# Designing a minibinder against ThiS, substitution by substitution

The target is the thiamine biosynthesis protein ThiS from Chloroflexota: MPITIIVNGEEKSLNSSCTVSDFLTGLGLGDRKAIAVALNGTVVPRDQYDCTSIGNEDTLEIVRAIGGGF

The starting design is a 90-residue minibinder: DIFIFVSDKFELEVEVEPGRVILRVIPLDGKPIESFDEVMKLIVEGVMLFKKGIKENPKLRELLKKYKINNLTVRFEVEGNTLIVFIELQ

The two are predicted to dock like this:
């Protein structure tokens, strides 16, 4: 079932719903540690990427980070 | 130029300089920022409020209209209870 989502303010079509983990892997970001994701305005903790589904009309915000001291 | 936006959890200070933006995310509860997970949370929350601020403030929107801000890679530092986010403009 195709779906339409908004990623970082831009519309994107997917062939079907997927997890946040699957979506990030498809973008080449699956192994990136310093990444922050929000789904529909709510932060998704990294340990929930595999169990958080992206569905039709969902909105994602994805930010990549460099630096810190942690 | 400096712009201030507030959510229910933090204050966001936006400083616009030639070629870059500095976001200062200041939690209203005054608690120190002590974990990587909290930093990542505040980064995306800060960026979301920043993008909302651009939509709502014509002067900020005009200052940033020629740049692409949709897909951000940011640098950050933590100073006390303030998260500082550096955005290089393209």
């Amino acid at each position: 079932m195709p779906i339409t989502i908004i990623v970082n303010g831009e519309e994107k079509s997917l062939n079907s719903s997927c997890t946040v983990s699957d979506f990030l892997t498809g973008l080449g970001l699956g192994d990136r540690k310093a990444i922050a994701v929000a789904l529909n305005g709510t932060v998704v903790p990294r340990d929930q990427y595999d169990c958080t589904s992206i569905g039709n009309e969902d909105t994602l915000e994805i930010v990549r980070a460099i630096g810190g001291g942690f | 130029d400096i712009f201030i936006f507030v959510s229910d959890k933090f204050e966001l200070e936006v400083e616009v300089e030639p070629g870059r933006v500095i976001l200062r995310v200041i939690p209203l509860d005054g608690k120190p920022i002590e974990s990587f997970d909290e930093v990542m949370k505040l980064i995306v929350e800060g960026v979301m409020l920043f993008k909302k601020g651009i939509k709502e403030n014509p002067k900020l929107r005009e200052l940033l209209k020629k740049y692409k801000i949709n897909n951000l890679t940011v640098r950050f530092e933590v100073e006390g209870n303030t998260l500082i986010v550096f955005i290089e403009l393209q």

The site has two parts. The binder's first helix lies across a largely nonpolar patch of the target's sheet, including A36, A38, V43 and V63, with the acidic E61 alongside. The binder's fourth strand pairs with the target's backbone at R64 and I66, where the chain runs out into a glycine-rich tail ending in F70.

The structures and outcomes here are all computational predictions, with effects on binding computed from an interface score rather than measured by experiment. Each trial alters the working design, the best one so far, and is compared with it.

## 1. What do S35M and E45Y do together?

With S35M and E45Y, the modelled interface deteriorates sharply. In the working design, the binder's loop residue S35 only grazes target F70, while E45, on the helix, rests against target V43. The variant cannot be placed reliably on the target, so there are no new contacts to interpret. Both replacements are larger and less polar, but which causes the trouble is unclear.

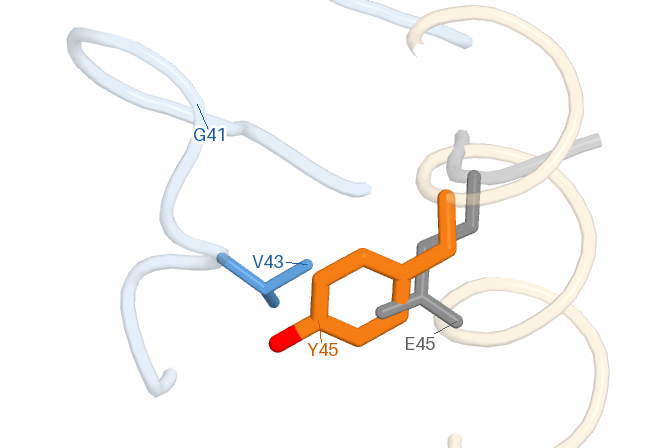
E45Y beside target G41 and V43, with the old side chain in gray, the new one in orange and target residues in blue. These views use one predicted model apiece and draw its polar contacts as dashes; the text follows the consensus of the predictions, so the two can differ.

## 2. How does the design respond to V44T and L72V?

The V44T and L72V variant is predicted to bind far worse. The binder's V44 sits mid-helix against target A36, V43 and E61, and its strand residue L72 makes a backbone hydrogen bond with target R64. Again, no trustworthy bound arrangement emerges. Threonine would put a hydroxyl into a mostly nonpolar patch, a plausible cost, though this trial cannot separate the two substitutions.

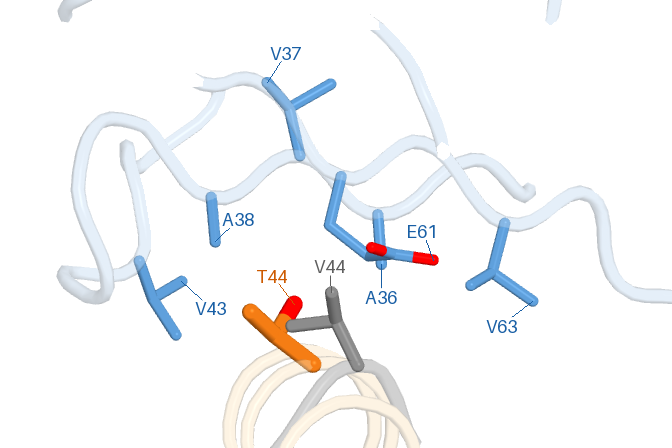
V44T, overlaid on the working design's pose, with target A36, V37, A38, V43, E61 and V63.

## 3. Does E34S make a difference?

E34S leaves the score essentially unchanged. The binder's E34 lies in a loop and just brushes target F70, and serine makes no consistent contact at all. This position seems too peripheral for its charge or length to matter much. The starting design stays in place.

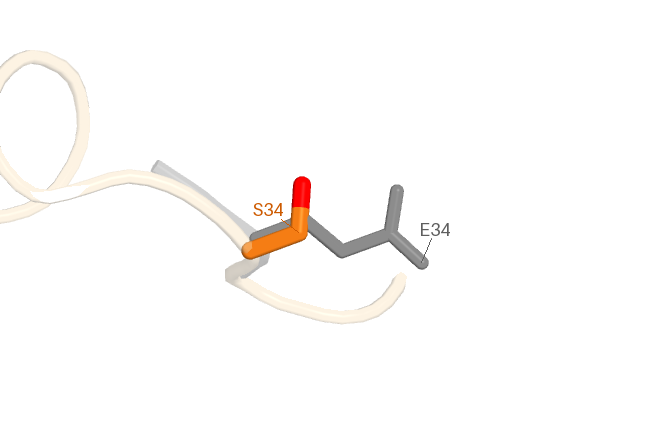
E34S, with no target residue near enough to be drawn.

## 4. What happens with T73W and V78Y on the strand?

T73W with V78Y underperforms in silico. The binder's W73 lies against target R64 and I66, just as threonine did, whereas Y78 gives up valine's contact with target F70. Elsewhere, the binder's N71 switches its hydrogen bond from target N8 to R64, its F76 loses target G67, and its M40 gains target A36. The extra bulk may unsettle the tail, but neither substitution is tested alone.

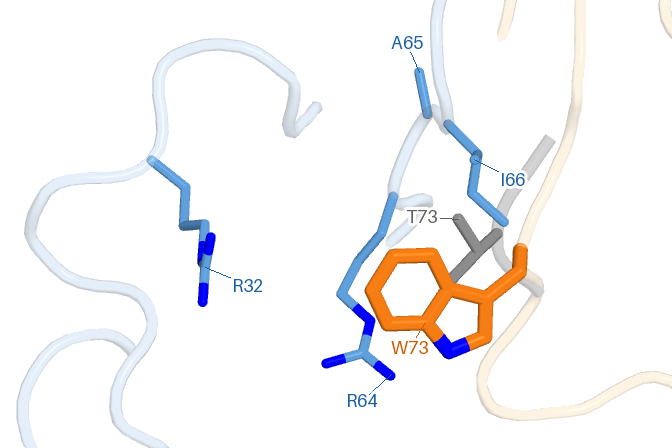
T73W with target R32, R64, A65 and I66.

## 5. How do V74S and R75Q fare?

V74S and R75Q are strongly disfavored by the calculation. On the binder's strand, V74 packs against target V63 and A65. Serine keeps the backbone hydrogen bonds to target R64 and I66 but loses that packing, while position 75 hardly reaches target I66 in either form.

The binder's N70 and L72 also lose their hydrogen bonds to the target, although its M40 picks up target A36. The missing nonpolar contact at 74 is the likelier cause.

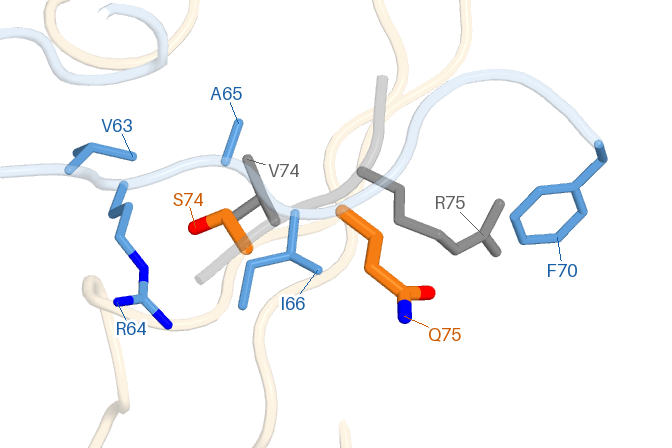
V74S and R75Q with target V63, R64, A65, I66 and F70.

## 6. What about F36W and K51D, at opposite ends of the helix?

Together, F36W and K51D are far inferior by the score. The binder's F36 touches target K33, A34 and F70. Tryptophan keeps only A34 as a packing partner and hydrogen-bonds to the K33 backbone. At the other end, K51's salt bridge with target E61 gives way to two neighboring negative charges.

The binder's V44 also loses target E61, and its N70 and N71 let go of target N8, while its M40 gains target A36. Repulsion is a reasonable suspect, though the tryptophan may contribute.

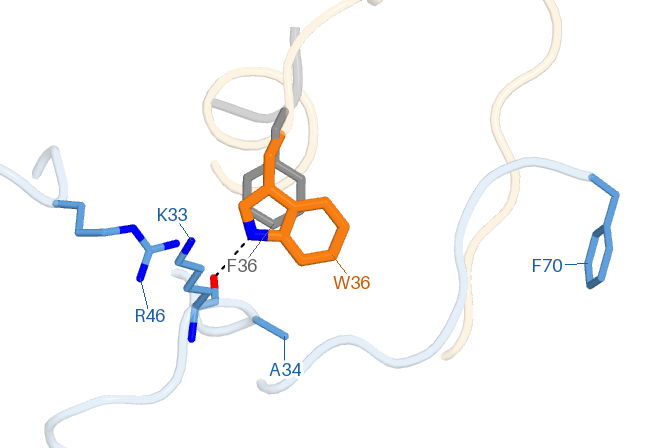
F36W with target K33, A34, R46 and F70.

## 7. What does F76W do on its own?

With F76W, the modelled interface improves. The binder's F76 lies along target A65 through G68 and makes a backbone hydrogen bond with I66. Tryptophan trades that bond for backbone bonds with target G67 and G69, and its packing moves outward to G68, G69 and F70. The binder's R75 now touches target G67, and its V78 gains a backbone bond with target G69.

Glycines have no side chains to keep a ring away from the backbone, so the broad indole may give the tail a surface to settle on, extending the strand pairing. F76W joins the working design.

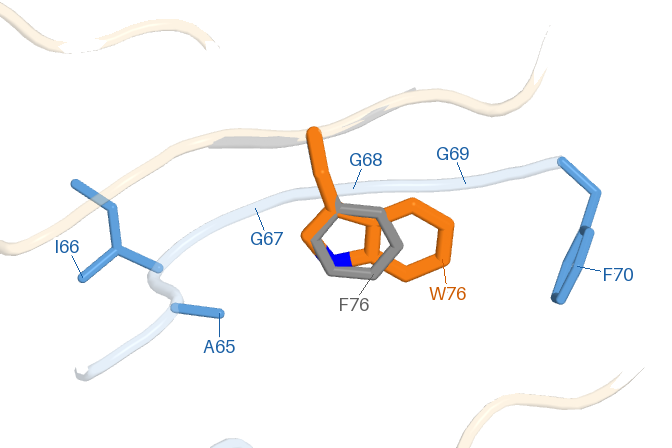
F76W with target A65, I66, G67, G68, G69 and F70.

## 8. How do K41R and V47I affect the helix?

The design carrying K41R and V47I is predicted to bind worse. Both keep their partners, with binder position 41 against target V43 and position 47 against target V63. The only loss is a contact between the binder's V44 and target A38, present in the current working design. The larger side chains may nudge the helix off the sheet, but the contacts offer little more explanation.

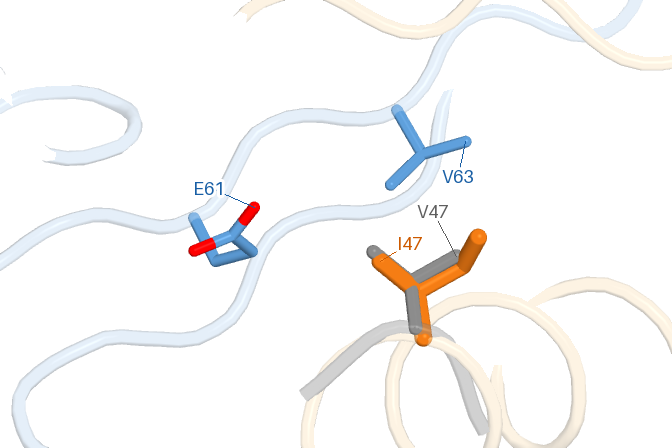
V47I with target E61 and V63.

## 9. What comes of V44I and N70G?

V44I with N70G outperforms the working design in silico. The binder's V44 by now touches target A36, V37, A38, V43 and E61, and isoleucine keeps them all while reaching V63 too. The binder's M40 adds target I35 and A36. In the loop, glycine gives up N70's hydrogen bond to the target's N8 backbone and its contact with target E10.

An extra carbon filling nonpolar space is an attractive explanation, but glycine could also ease the loop, so the credit belongs to the pair. Both are carried forward.

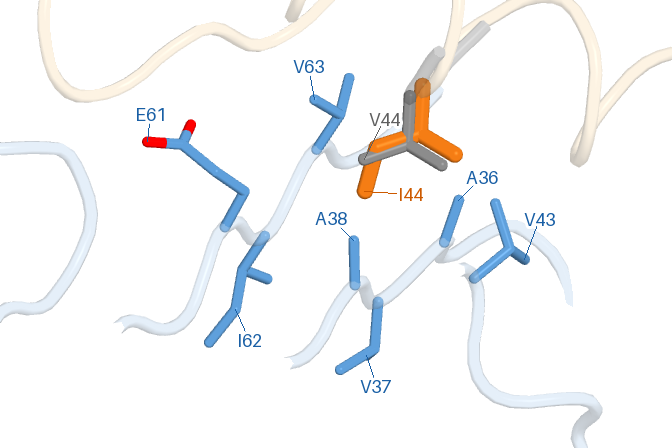
V44I with target A36, V37, A38, V43, E61, I62 and V63.

## 10. Does the charge matter in E45Q?

E45Q is predicted to bind about as well as the working design. Glutamate and glutamine both rest against target V43 from the binder's helix. They have nearly the same shape, which suggests the contact does not depend on charge. E45 is retained.

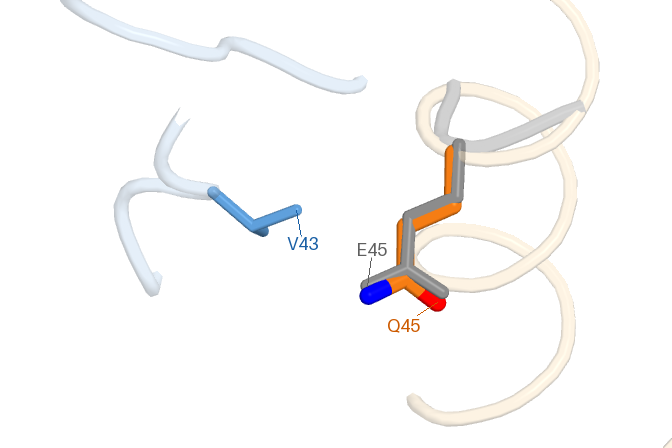
E45Q next to target V43.

## 11. What is the effect of I43V?

I43V is inferior by the score. The binder's I43, on the helix, packs against target V63, which the shorter valine scarcely reaches. The binder's M40 also loses target I35 and A36, and its R75 loses target G67. Removing a single carbon seems to loosen the fit well beyond the substituted position.

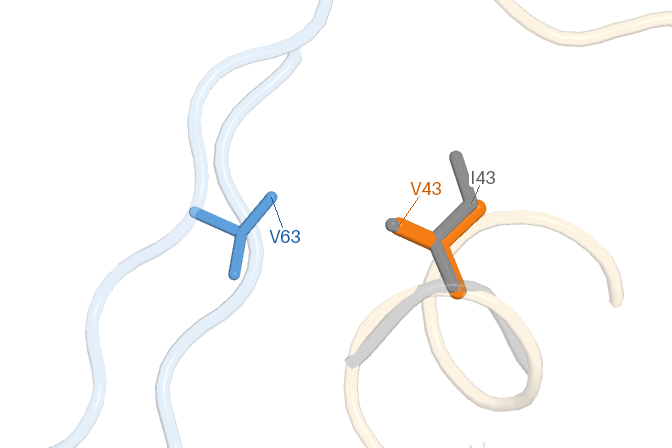
I43V next to target V63.

## 12. How does M48R play out?

M48R is disfavored by the calculation. The binder's M48 reaches from the helix to target A38, G41 and E61. Arginine forms a salt bridge with E61 and keeps G41, but loses A38. Farther along the helix, the binder's M40 comes away from target I35, A36 and A65. The new charge pair apparently cannot make up for the nonpolar packing given up.

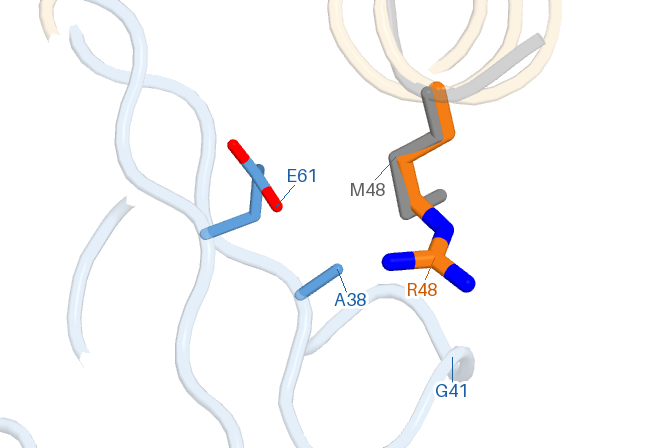
M48R with target A38, G41 and E61.

## 13. What does L72V do by itself?

L72V alone leaves the modelled interface about level. Either residue makes the backbone hydrogen bond to target R64, an interaction that needs no particular side chain. This points toward V44T as the problem in trial 2, although the working design has changed since then. L72 stays.

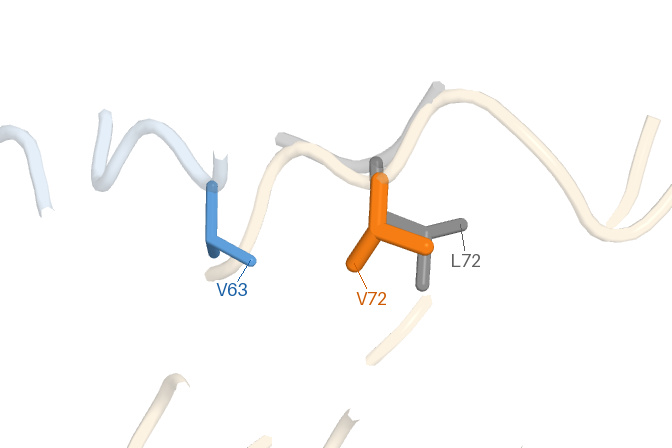
L72V near target V63.

## 14. How does the strand take T73E and R75E?

T73E and R75E together score about the same as the working design. The binder's E73 keeps threonine's contacts with target R64 and I66 and adds a salt bridge with R64, while E75 touches target G67 as arginine did. The binder's L72, however, loses its backbone bond to target R64. The gain and loss may cancel, or an exposed salt bridge may simply be worth little. Neither substitution is kept.

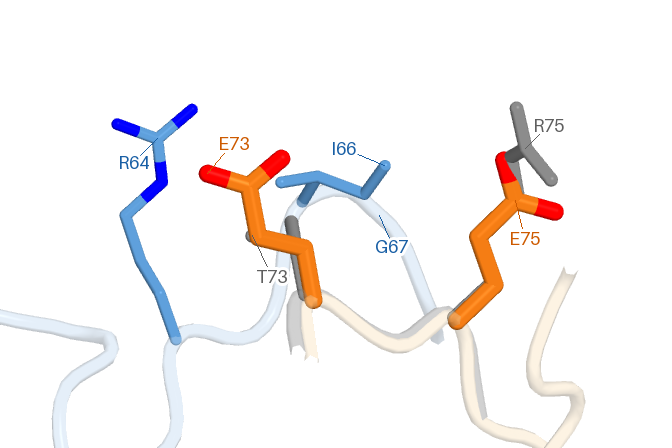
T73E and R75E with target R64, I66 and G67.

## 15. What follows from K41E and V74D?

K41E with V74D is predicted to bind far worse. On the binder's helix, E41 largely loses the contact lysine made with target V43. On its strand, D74 loses the packing against target V63 and A65 and the backbone bond with R64, keeping only the bond to I66. A carboxylate is costly to bury among nonpolar groups, so V74D probably does much of the harm, though it is not isolated.

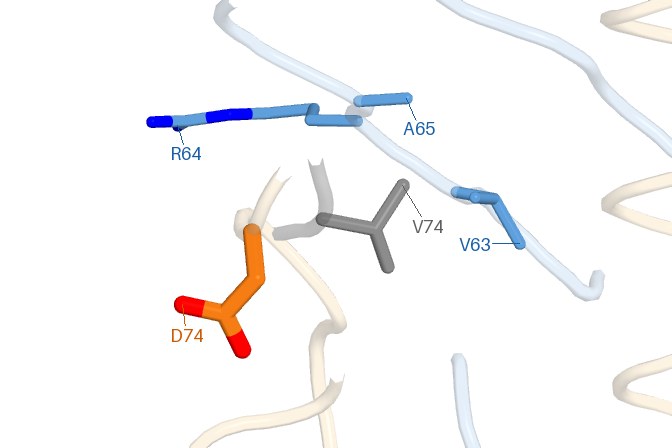
V74D with target V63, R64 and A65.

## 16. What do V74S and E77Y do as a pair?

With V74S and E77Y, the modelled interface deteriorates. The binder's S74 keeps its backbone bonds to target R64 and I66 and adds a hydrogen bond to the R64 backbone, but again loses target V63 and A65. The binder's L72 loses its bond to target R64, and position 77 only skims target G69 before and after. All three variants with a polar residue at 74 fall behind, which suggests valine's packing is what counts.

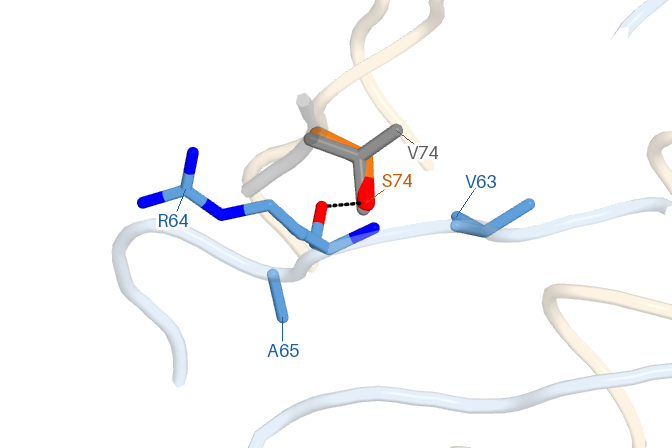
V74S with target V63, R64 and A65.

## The final design

The best design is the one from trial 9, carrying V44I, N70G and F76W. It is predicted to bind far better than the start, and its interface is modelled with confidence.

Its sequence is: DIFIFVSDKFELEVEVEPGRVILRVIPLDGKPIESFDEVMKLIIEGVMLFKKGIKENPKLRELLKKYKIGNLTVRWEVEGNTLIVFIELQ

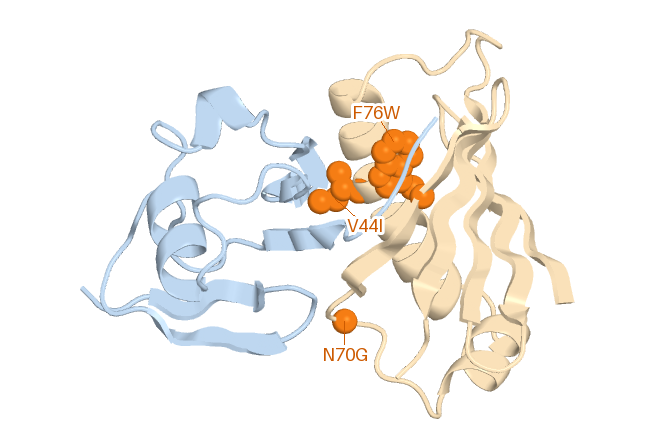
The final complex, with the target in pale blue, the binder in pale orange and side chains that differ from the start as orange spheres.

## What this target wants from a binder

The predictions favor closely fitted nonpolar side chains over the target's A36, A38, V43, V63 and A65. On the binder's helix, that means methionine at 40 and 48, isoleucine at 43 and 44, and valine at 47, with lysine at 51 facing target E61. On the strand, they favor valine at 74 and tryptophan at 76, with backbone pairing that runs from target R64 out to G69. The evidence is most direct at 43, 48 and 76, where substitutions were tried alone. M40 was never varied, and the other preferences come from paired changes.

The calculations tolerate the conservative or peripheral changes E34S, E45Q and L72V, as well as glutamates at 73 and 75. They argue against polar residues at binder positions 44 and 74, a shorter side chain at 43, and an acid at 51. Added bulk is no general remedy, and neither new salt bridge brings a predicted gain, so nonpolar packing should not be traded away to make one.